# A minibinder along the strand edge of a Pyrobaculum ring nuclease

The starting design is a 64-residue minibinder that lays its fourth strand alongside a strand of its target, a CRISPR system ring nuclease SSO1393-like domain-containing protein from Pyrobaculum. All structures and binding outcomes here are computed predictions, and none comes from an experiment.

Target sequence: MTYLLAAAGLTILRKMGVDNPAGLVAARLDKYGDRCPQPSQVPELHAAEVLGGRLGARVGLELVATDTPESVAAARLILLCARVSGAAEPLGFYTVKRFAPGDYQGVAEFLRLAVERLRAAGGGYVSITSGFNLQVVYLALAGWLAGAKVIYVDEGGNLFEVPHVEICRLPHELGGAAAEGDQ

Starting binder: MITQLTDKAIIIELTGKGDYEVEHVDEEDGSTRYVWLTKAQADLLIENKGNWDEVVKLIRKARR

Binder T32, Y34 and W36 make backbone hydrogen bonds with target T95, F93 and L91, respectively. A binder loop carrying L14 and G16 meets target L29 and D30, while binder D19 and E21 form salt bridges with R83 and R76 on a target helix. Each step modifies the current lead, initially this design, and is judged against it. Substitutions are always in the binder.

## The paired strand and the neighboring loop

Step 1 combines L14W and W36L. The leucine rests on target L29, and the tryptophan lies against target L79, L80 and P90 through G92. Predicted affinity decreases sharply. The new W14 reaches target L79, L80, R83 and P90, but L36 touches only target P90 and L91 and loses its backbone bond. A tryptophan supplied from the loop probably cannot replace one anchoring the strand, though either substitution could be costly.

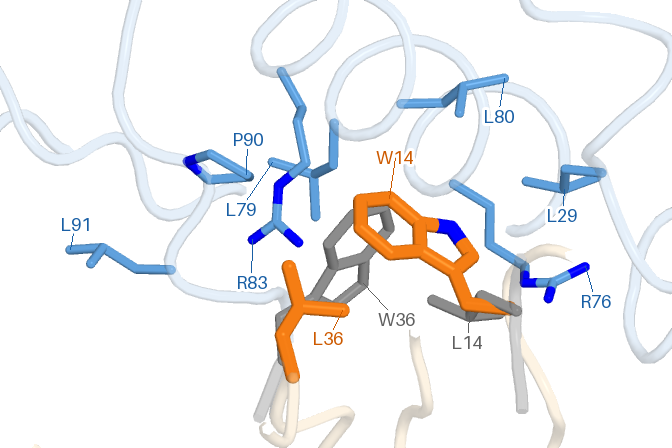
L14W and W36L near target L29, L79, L80 and P90, with old side chains gray, new ones orange and target residues blue. Only one of the repeated predictions is pictured each time, with dashes for its possible hydrogen bonds; the description keeps to bonds found in a majority of the models.

Step 2 makes T32S and R33Y. The threonine pairs with target T95, while the arginine lies on target Y94, forms a salt bridge with target E116 and sits close to target R117. This variant comes out ahead in the prediction and becomes the current lead. The serine keeps the backbone bond, and the tyrosine still meets target Y94. Removing a positive charge beside target R117 may be worth more than the lost salt bridge.

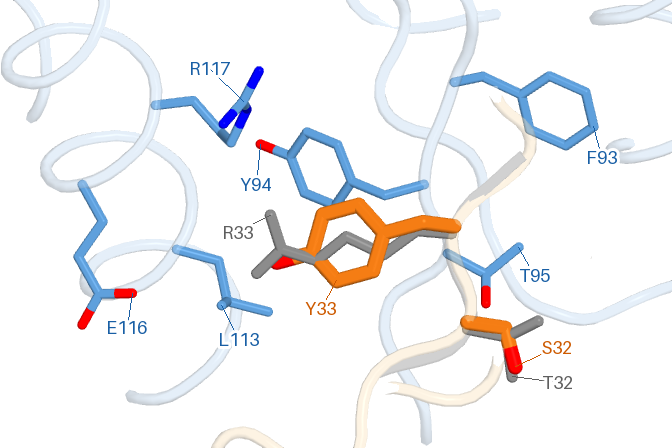
R33Y and T32S beside target Y94, T95, E116 and R117.

Step 3 introduces T15W, where the threonine grazes target R28, D30 and L80, and S32Y, opposite target T95. The pair is predicted to bind worse. W15 settles against target D30, L80, R83 and V84, but binder G16 loses its hydrogen bond to target D30. The bulky ring may disturb the loop, although a cost from the tyrosine cannot be excluded.

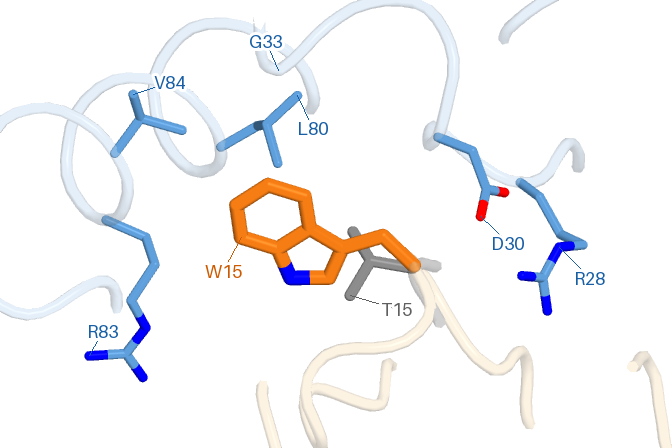
T15W among target D30, L80, R83 and V84.

Step 4 applies S32T and Y33W to the residues facing target T95 and Y94. Predicted affinity increases, and both are carried forward. W33 contacts target R117 as well as Y94, binder S31 and T32 add hydrogen bonds to target T95, and binder Y34 reaches target V72. Threonine's preference for strands may steady the pairing, and the larger ring may help, but their shares cannot be separated.

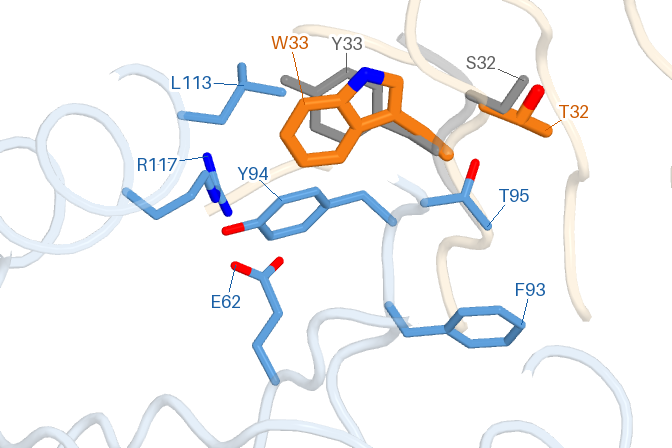
Y33W and S32T against target Y94, T95 and R117.

Step 5 pairs D29Y with W33H. The aspartate only brushes target E109, R112 and L113, and the tryptophan spans target Y94 and R117. Predicted affinity is essentially unchanged, so the current lead stays. Y29 leans on target R112, while H33 keeps target Y94 but no longer packs against R117. A gain and a loss may cancel, or both may be minor.

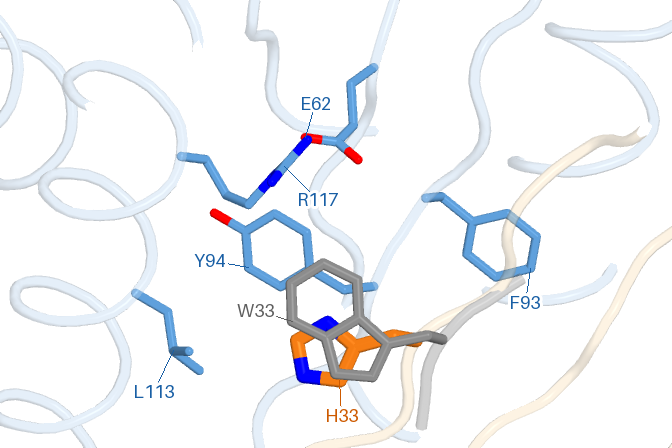
W33H near target Y94, L113 and R117.

Step 6 tries W33Y and Y34K, replacing the rings that sit on target Y94 and R117 and on target V72 and F93. The variant falls far behind in the prediction. Y33 retains target Y94, and K34 keeps its backbone bond and packing with target F93 but loses V72. Since tyrosine at 33 has already served in a lead, suspicion falls on the lysine, a flexible, charged side chain on a hydrophobic patch.

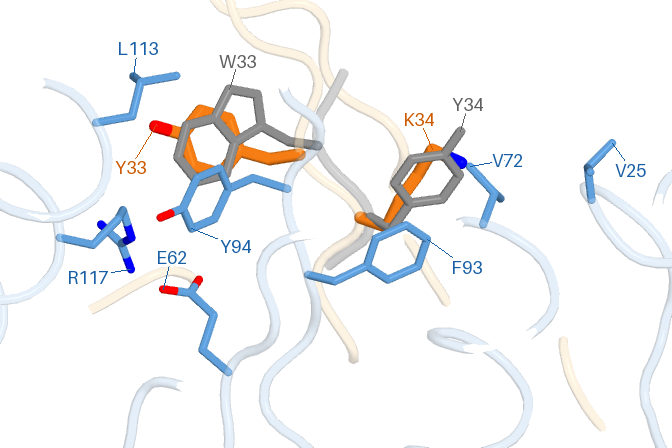
Y34K and W33Y beside target V72, F93 and Y94.

Step 7 makes I11V and S31A. The isoleucine has no persistent contact with the target, and the serine hydrogen-bonds to the backbone of target T95. This design is predicted to bind better and takes over as the current lead. V11 also makes no lasting contact, A31 just skims target T95 and L113, and binder G16 regains its bond to target D30. Other contacts are lost, so the interface does not clearly explain the gain.

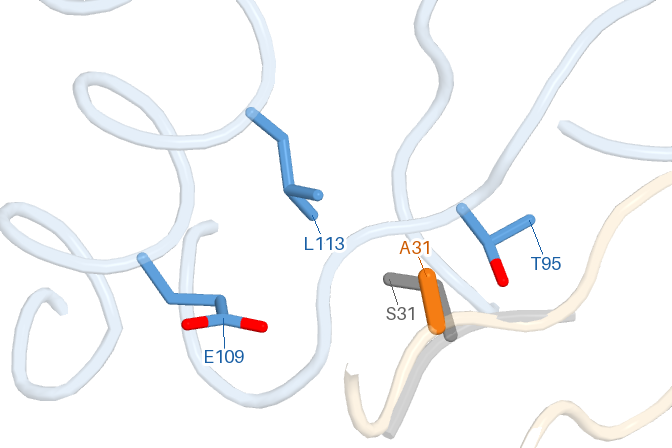
S31A near target T95, E109 and L113.

## Around target F93 and the adjacent helix

Step 8 combines Y34R with R63E. The tyrosine covers target V72 and F93, and binder R63 has a backbone hydrogen bond to target R117, close to its like charge. Predicted affinity decreases greatly. The model cannot place the binder reliably, so there are no new contacts to read. Arginine at 34 would bring positive charge near target R76, a plausible problem, but R63E may contribute.

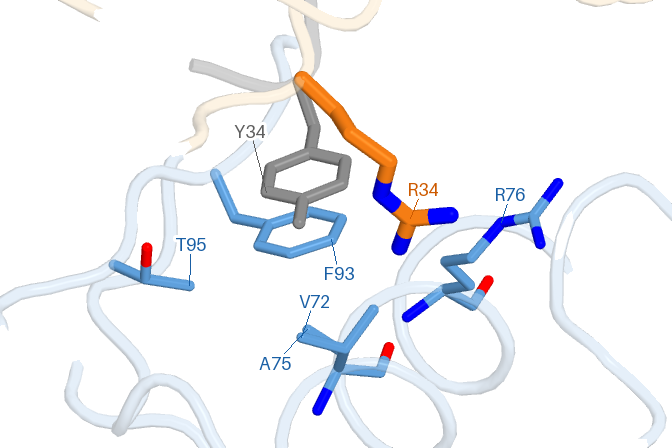
Y34R, laid onto the earlier design's pose, near target V72, R76 and F93.

In step 9, T32S alters the partner of target T95, and Y34M replaces the ring on target V72 and F93. The result is predicted to bind much worse. Both backbone bonds survive, and methionine touches target F93 but misses V72. Hydrophobicity alone seems insufficient at 34, although the serine may add to the loss.

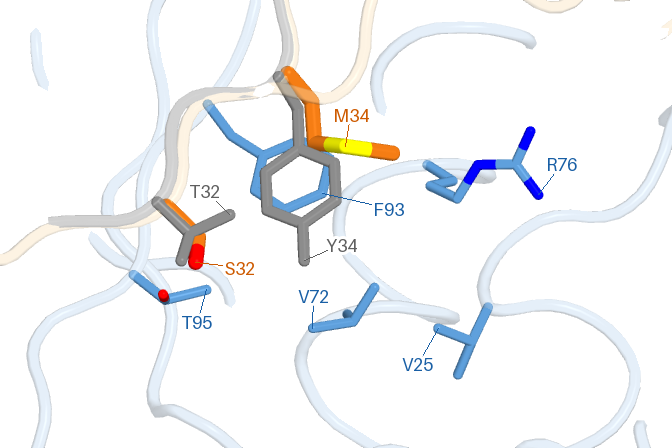
Y34M and T32S alongside target V72, F93 and T95.

Step 10 tests E21R and K57A. The glutamate forms the salt bridge with target R76, while the lysine has no regular partner on the target. The variant comes out far behind in the prediction, with no dependable binding arrangement. Turning an attraction to target R76 into a repulsion is the likeliest cause, though K57A is not tested separately.

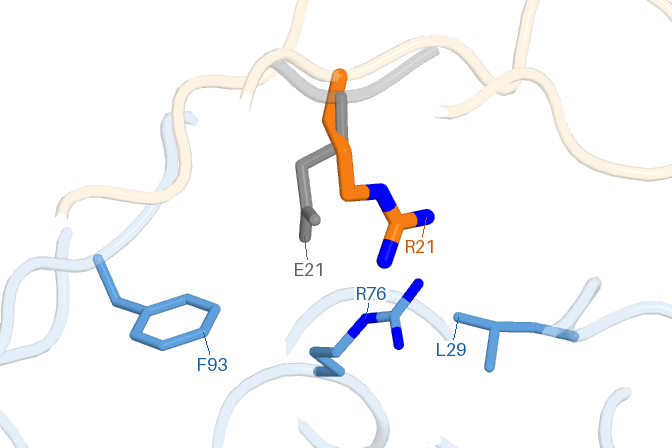
E21R, laid onto the earlier design's pose, near target L29, R76 and F93.

Step 11 brings L14F, at the contact with target L29, together with Y34Q, at the contact with target V72 and F93. There is a large decrease in predicted affinity. F14 preserves the leucine's contacts, whereas Q34 holds target F93 and gives up V72. A salt bridge between binder E13 and target R28 also goes. The missing ring at 34 is again a likely cause.

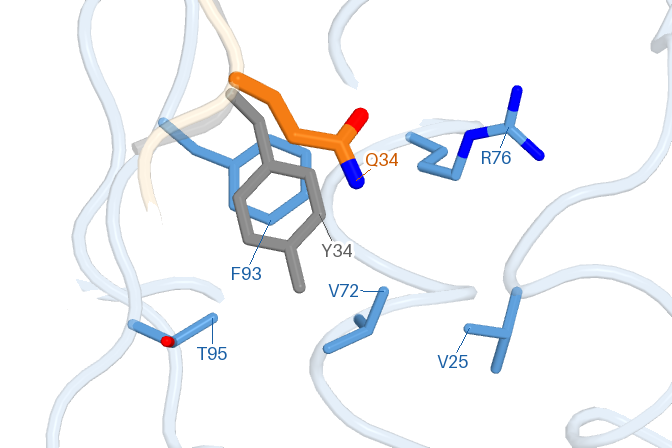
Y34Q beside target V72, R76 and F93.

## Along the strand and its flanking contacts

Step 12 makes G30N, where glycine lightly touches target K97 and E109, and W33Y, over target Y94 and R117. The prediction is about level, and neither is kept. N30 remains peripheral, and Y33 rests on target Y94 alone. Tryptophan's extra reach to target R117 therefore looks dispensable.

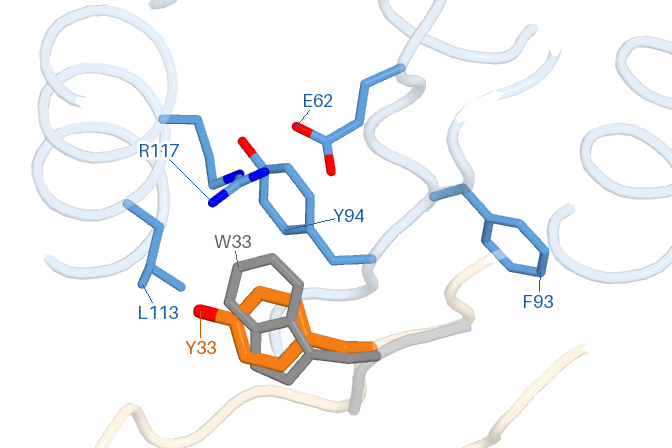
W33Y next to target Y94, L113 and R117.

Step 13 repeats D29Y and W33H on the newer lead, where D29 has a backbone hydrogen bond to target R112 and W33 lies on target Y94 and R117. The variant is predicted to bind about equally well, leaving the current lead in place. Y29 spreads across target R112, L113 and E116, and H33 stays on target Y94. The added helix contact brings no net benefit, perhaps because it only offsets the smaller ring.

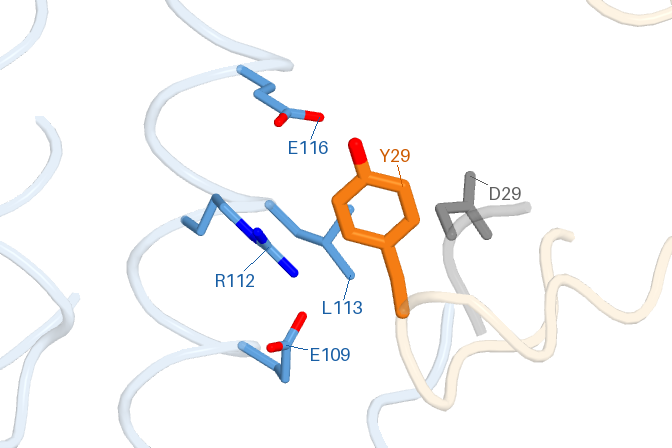
D29Y by target E109, R112, L113 and E116.

Step 14 joins D19Y, at the salt bridge with target R83, to Y34M, over target V72 and F93. Predicted affinity decreases steeply. Y19 lies against target R83 without the charge pairing, M34 again misses target V72, and binder G16 loses its bond to target D30. Both methionine variants fare badly, which points toward position 34 and leaves the value of the salt bridge uncertain.

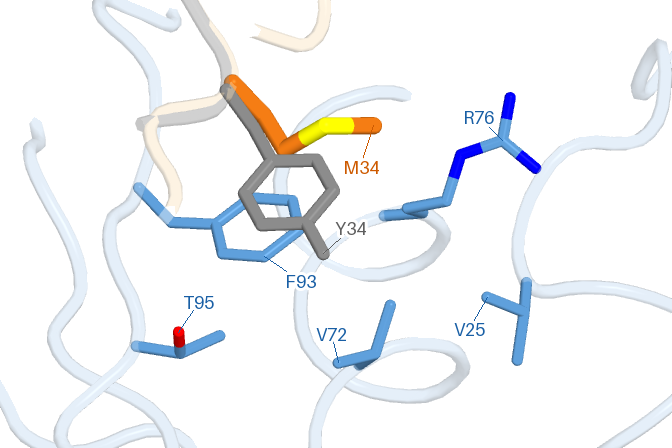
Y34M near target V72, R76 and F93.

Step 15 introduces V25Y and W33Y. The valine makes no consistent target contact, and the tryptophan touches target Y94 and R117. Predicted binding hardly moves, and the current lead stands. Y25 finds no stable partner, while Y33 keeps target Y94, apparently enough for this position.

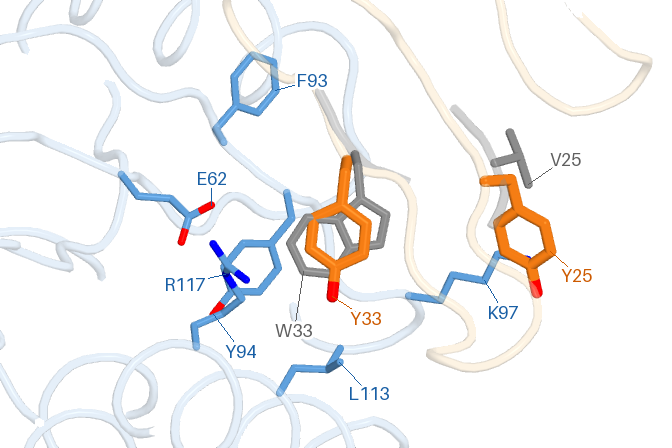
W33Y and V25Y with target Y94, K97 and R117.

Step 16 changes the same unengaged valine and the same ring on target Y94 and R117, now with V25W and W33F. It finishes roughly even in the prediction and is not adopted. W25 remains unengaged, and F33 retains both of tryptophan's contacts, suggesting that the particular aromatic at 33 matters little.

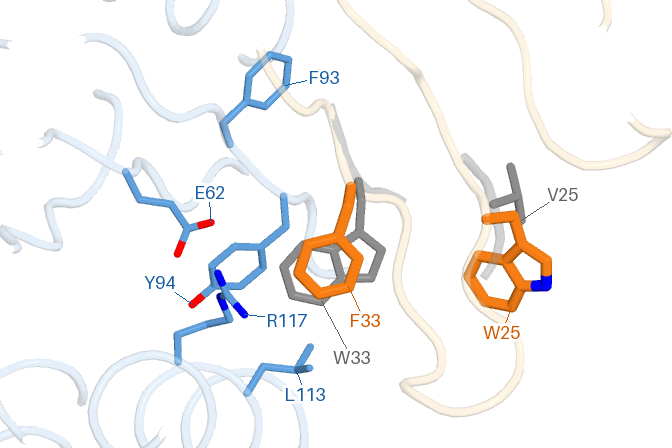
W33F and V25W with target Y94, L113 and R117.

Step 17 makes G30Y and A31H. The glycine grazes target K97 and E109, and the alanine grazes target T95 and L113. The variant comes out behind in the prediction. Yet Y30 adds a backbone bond with target K97, and H31 hydrogen-bonds to target E109 and presses on target L113. These contacts do not explain the loss, though strain or the cost of burying polar groups might.

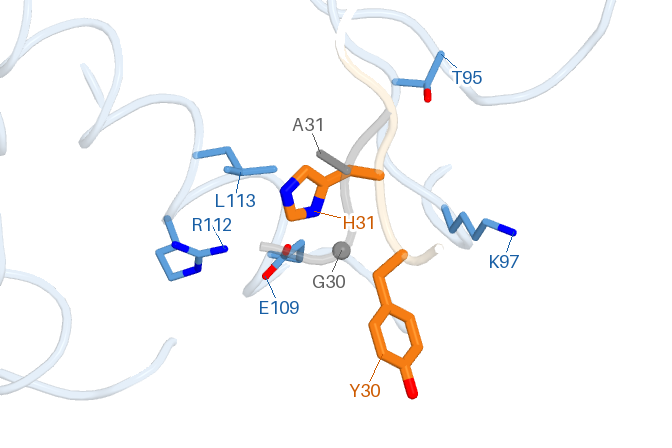
A31H and G30Y near target K97, E109 and L113.

Step 18 combines L14I, at target L29, with Y34L, at target V72 and F93. This design is predicted to bind far worse. I14 keeps the leucine's contacts, while L34 retains target F93 but not V72. As with methionine, an aliphatic side chain seems unable to stand in for tyrosine's long, flat shape.

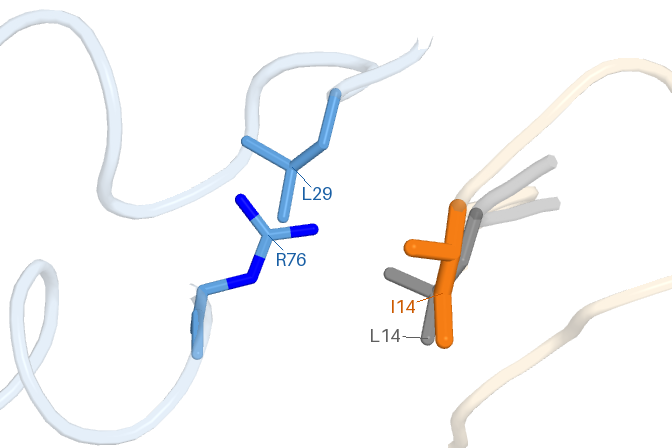
L14I beside target L29 and R76.

## The interface as a whole

The best design is the lead from step 7. It differs from the start by I11V, S31A and R33W and is predicted to bind far better, with a confidently modelled interface.

Final binder: MITQLTDKAIVIELTGKGDYEVEHVDEEDGATWYVWLTKAQADLLIENKGNWDEVVKLIRKARR

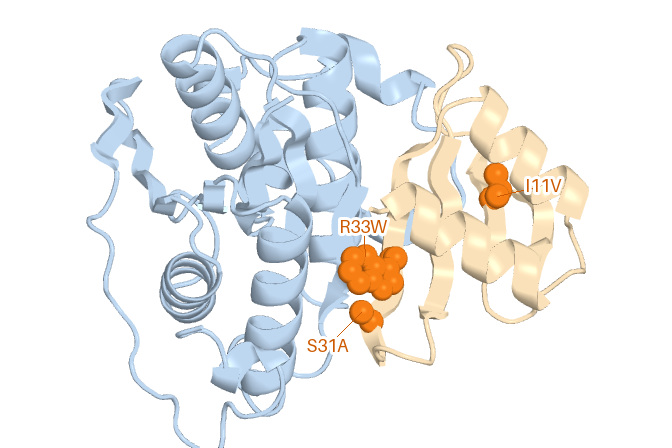
The whole final complex, with the target pale blue, the binder pale orange and the side chains that differ from the start as orange spheres.

The predictions favor a binder strand whose positions 32, 34 and 36 pair with target T95, F93 and L91, but backbone pairing alone is not enough. They favor tyrosine at 34, spanning target V72 and F93. Every replacement there, whether charged, polar or aliphatic, accompanies a large predicted loss, though each comes with a second substitution and no other aromatic is tried. Tryptophan at 36, against target L79, L80, P90 and L91, also appears worth keeping, on the evidence of a single paired change.

At binder position 33, the predictions favor an aromatic ring on target Y94 over a positive charge beside target R117. Steps 2 and 4 together isolate R33W as a gain, and tyrosine, phenylalanine and histidine look comparable to tryptophan in later pairings.

Around this core, the favored design keeps L14 on target L29, acidic residues at 19 and 21 facing target R83 and R76, and small residues at 30 and 31. The predictions argue against reversing the charge at 21 and against adding bulk at 15 and 32 or at 30 and 31, where extra contacts come with weaker predicted binding.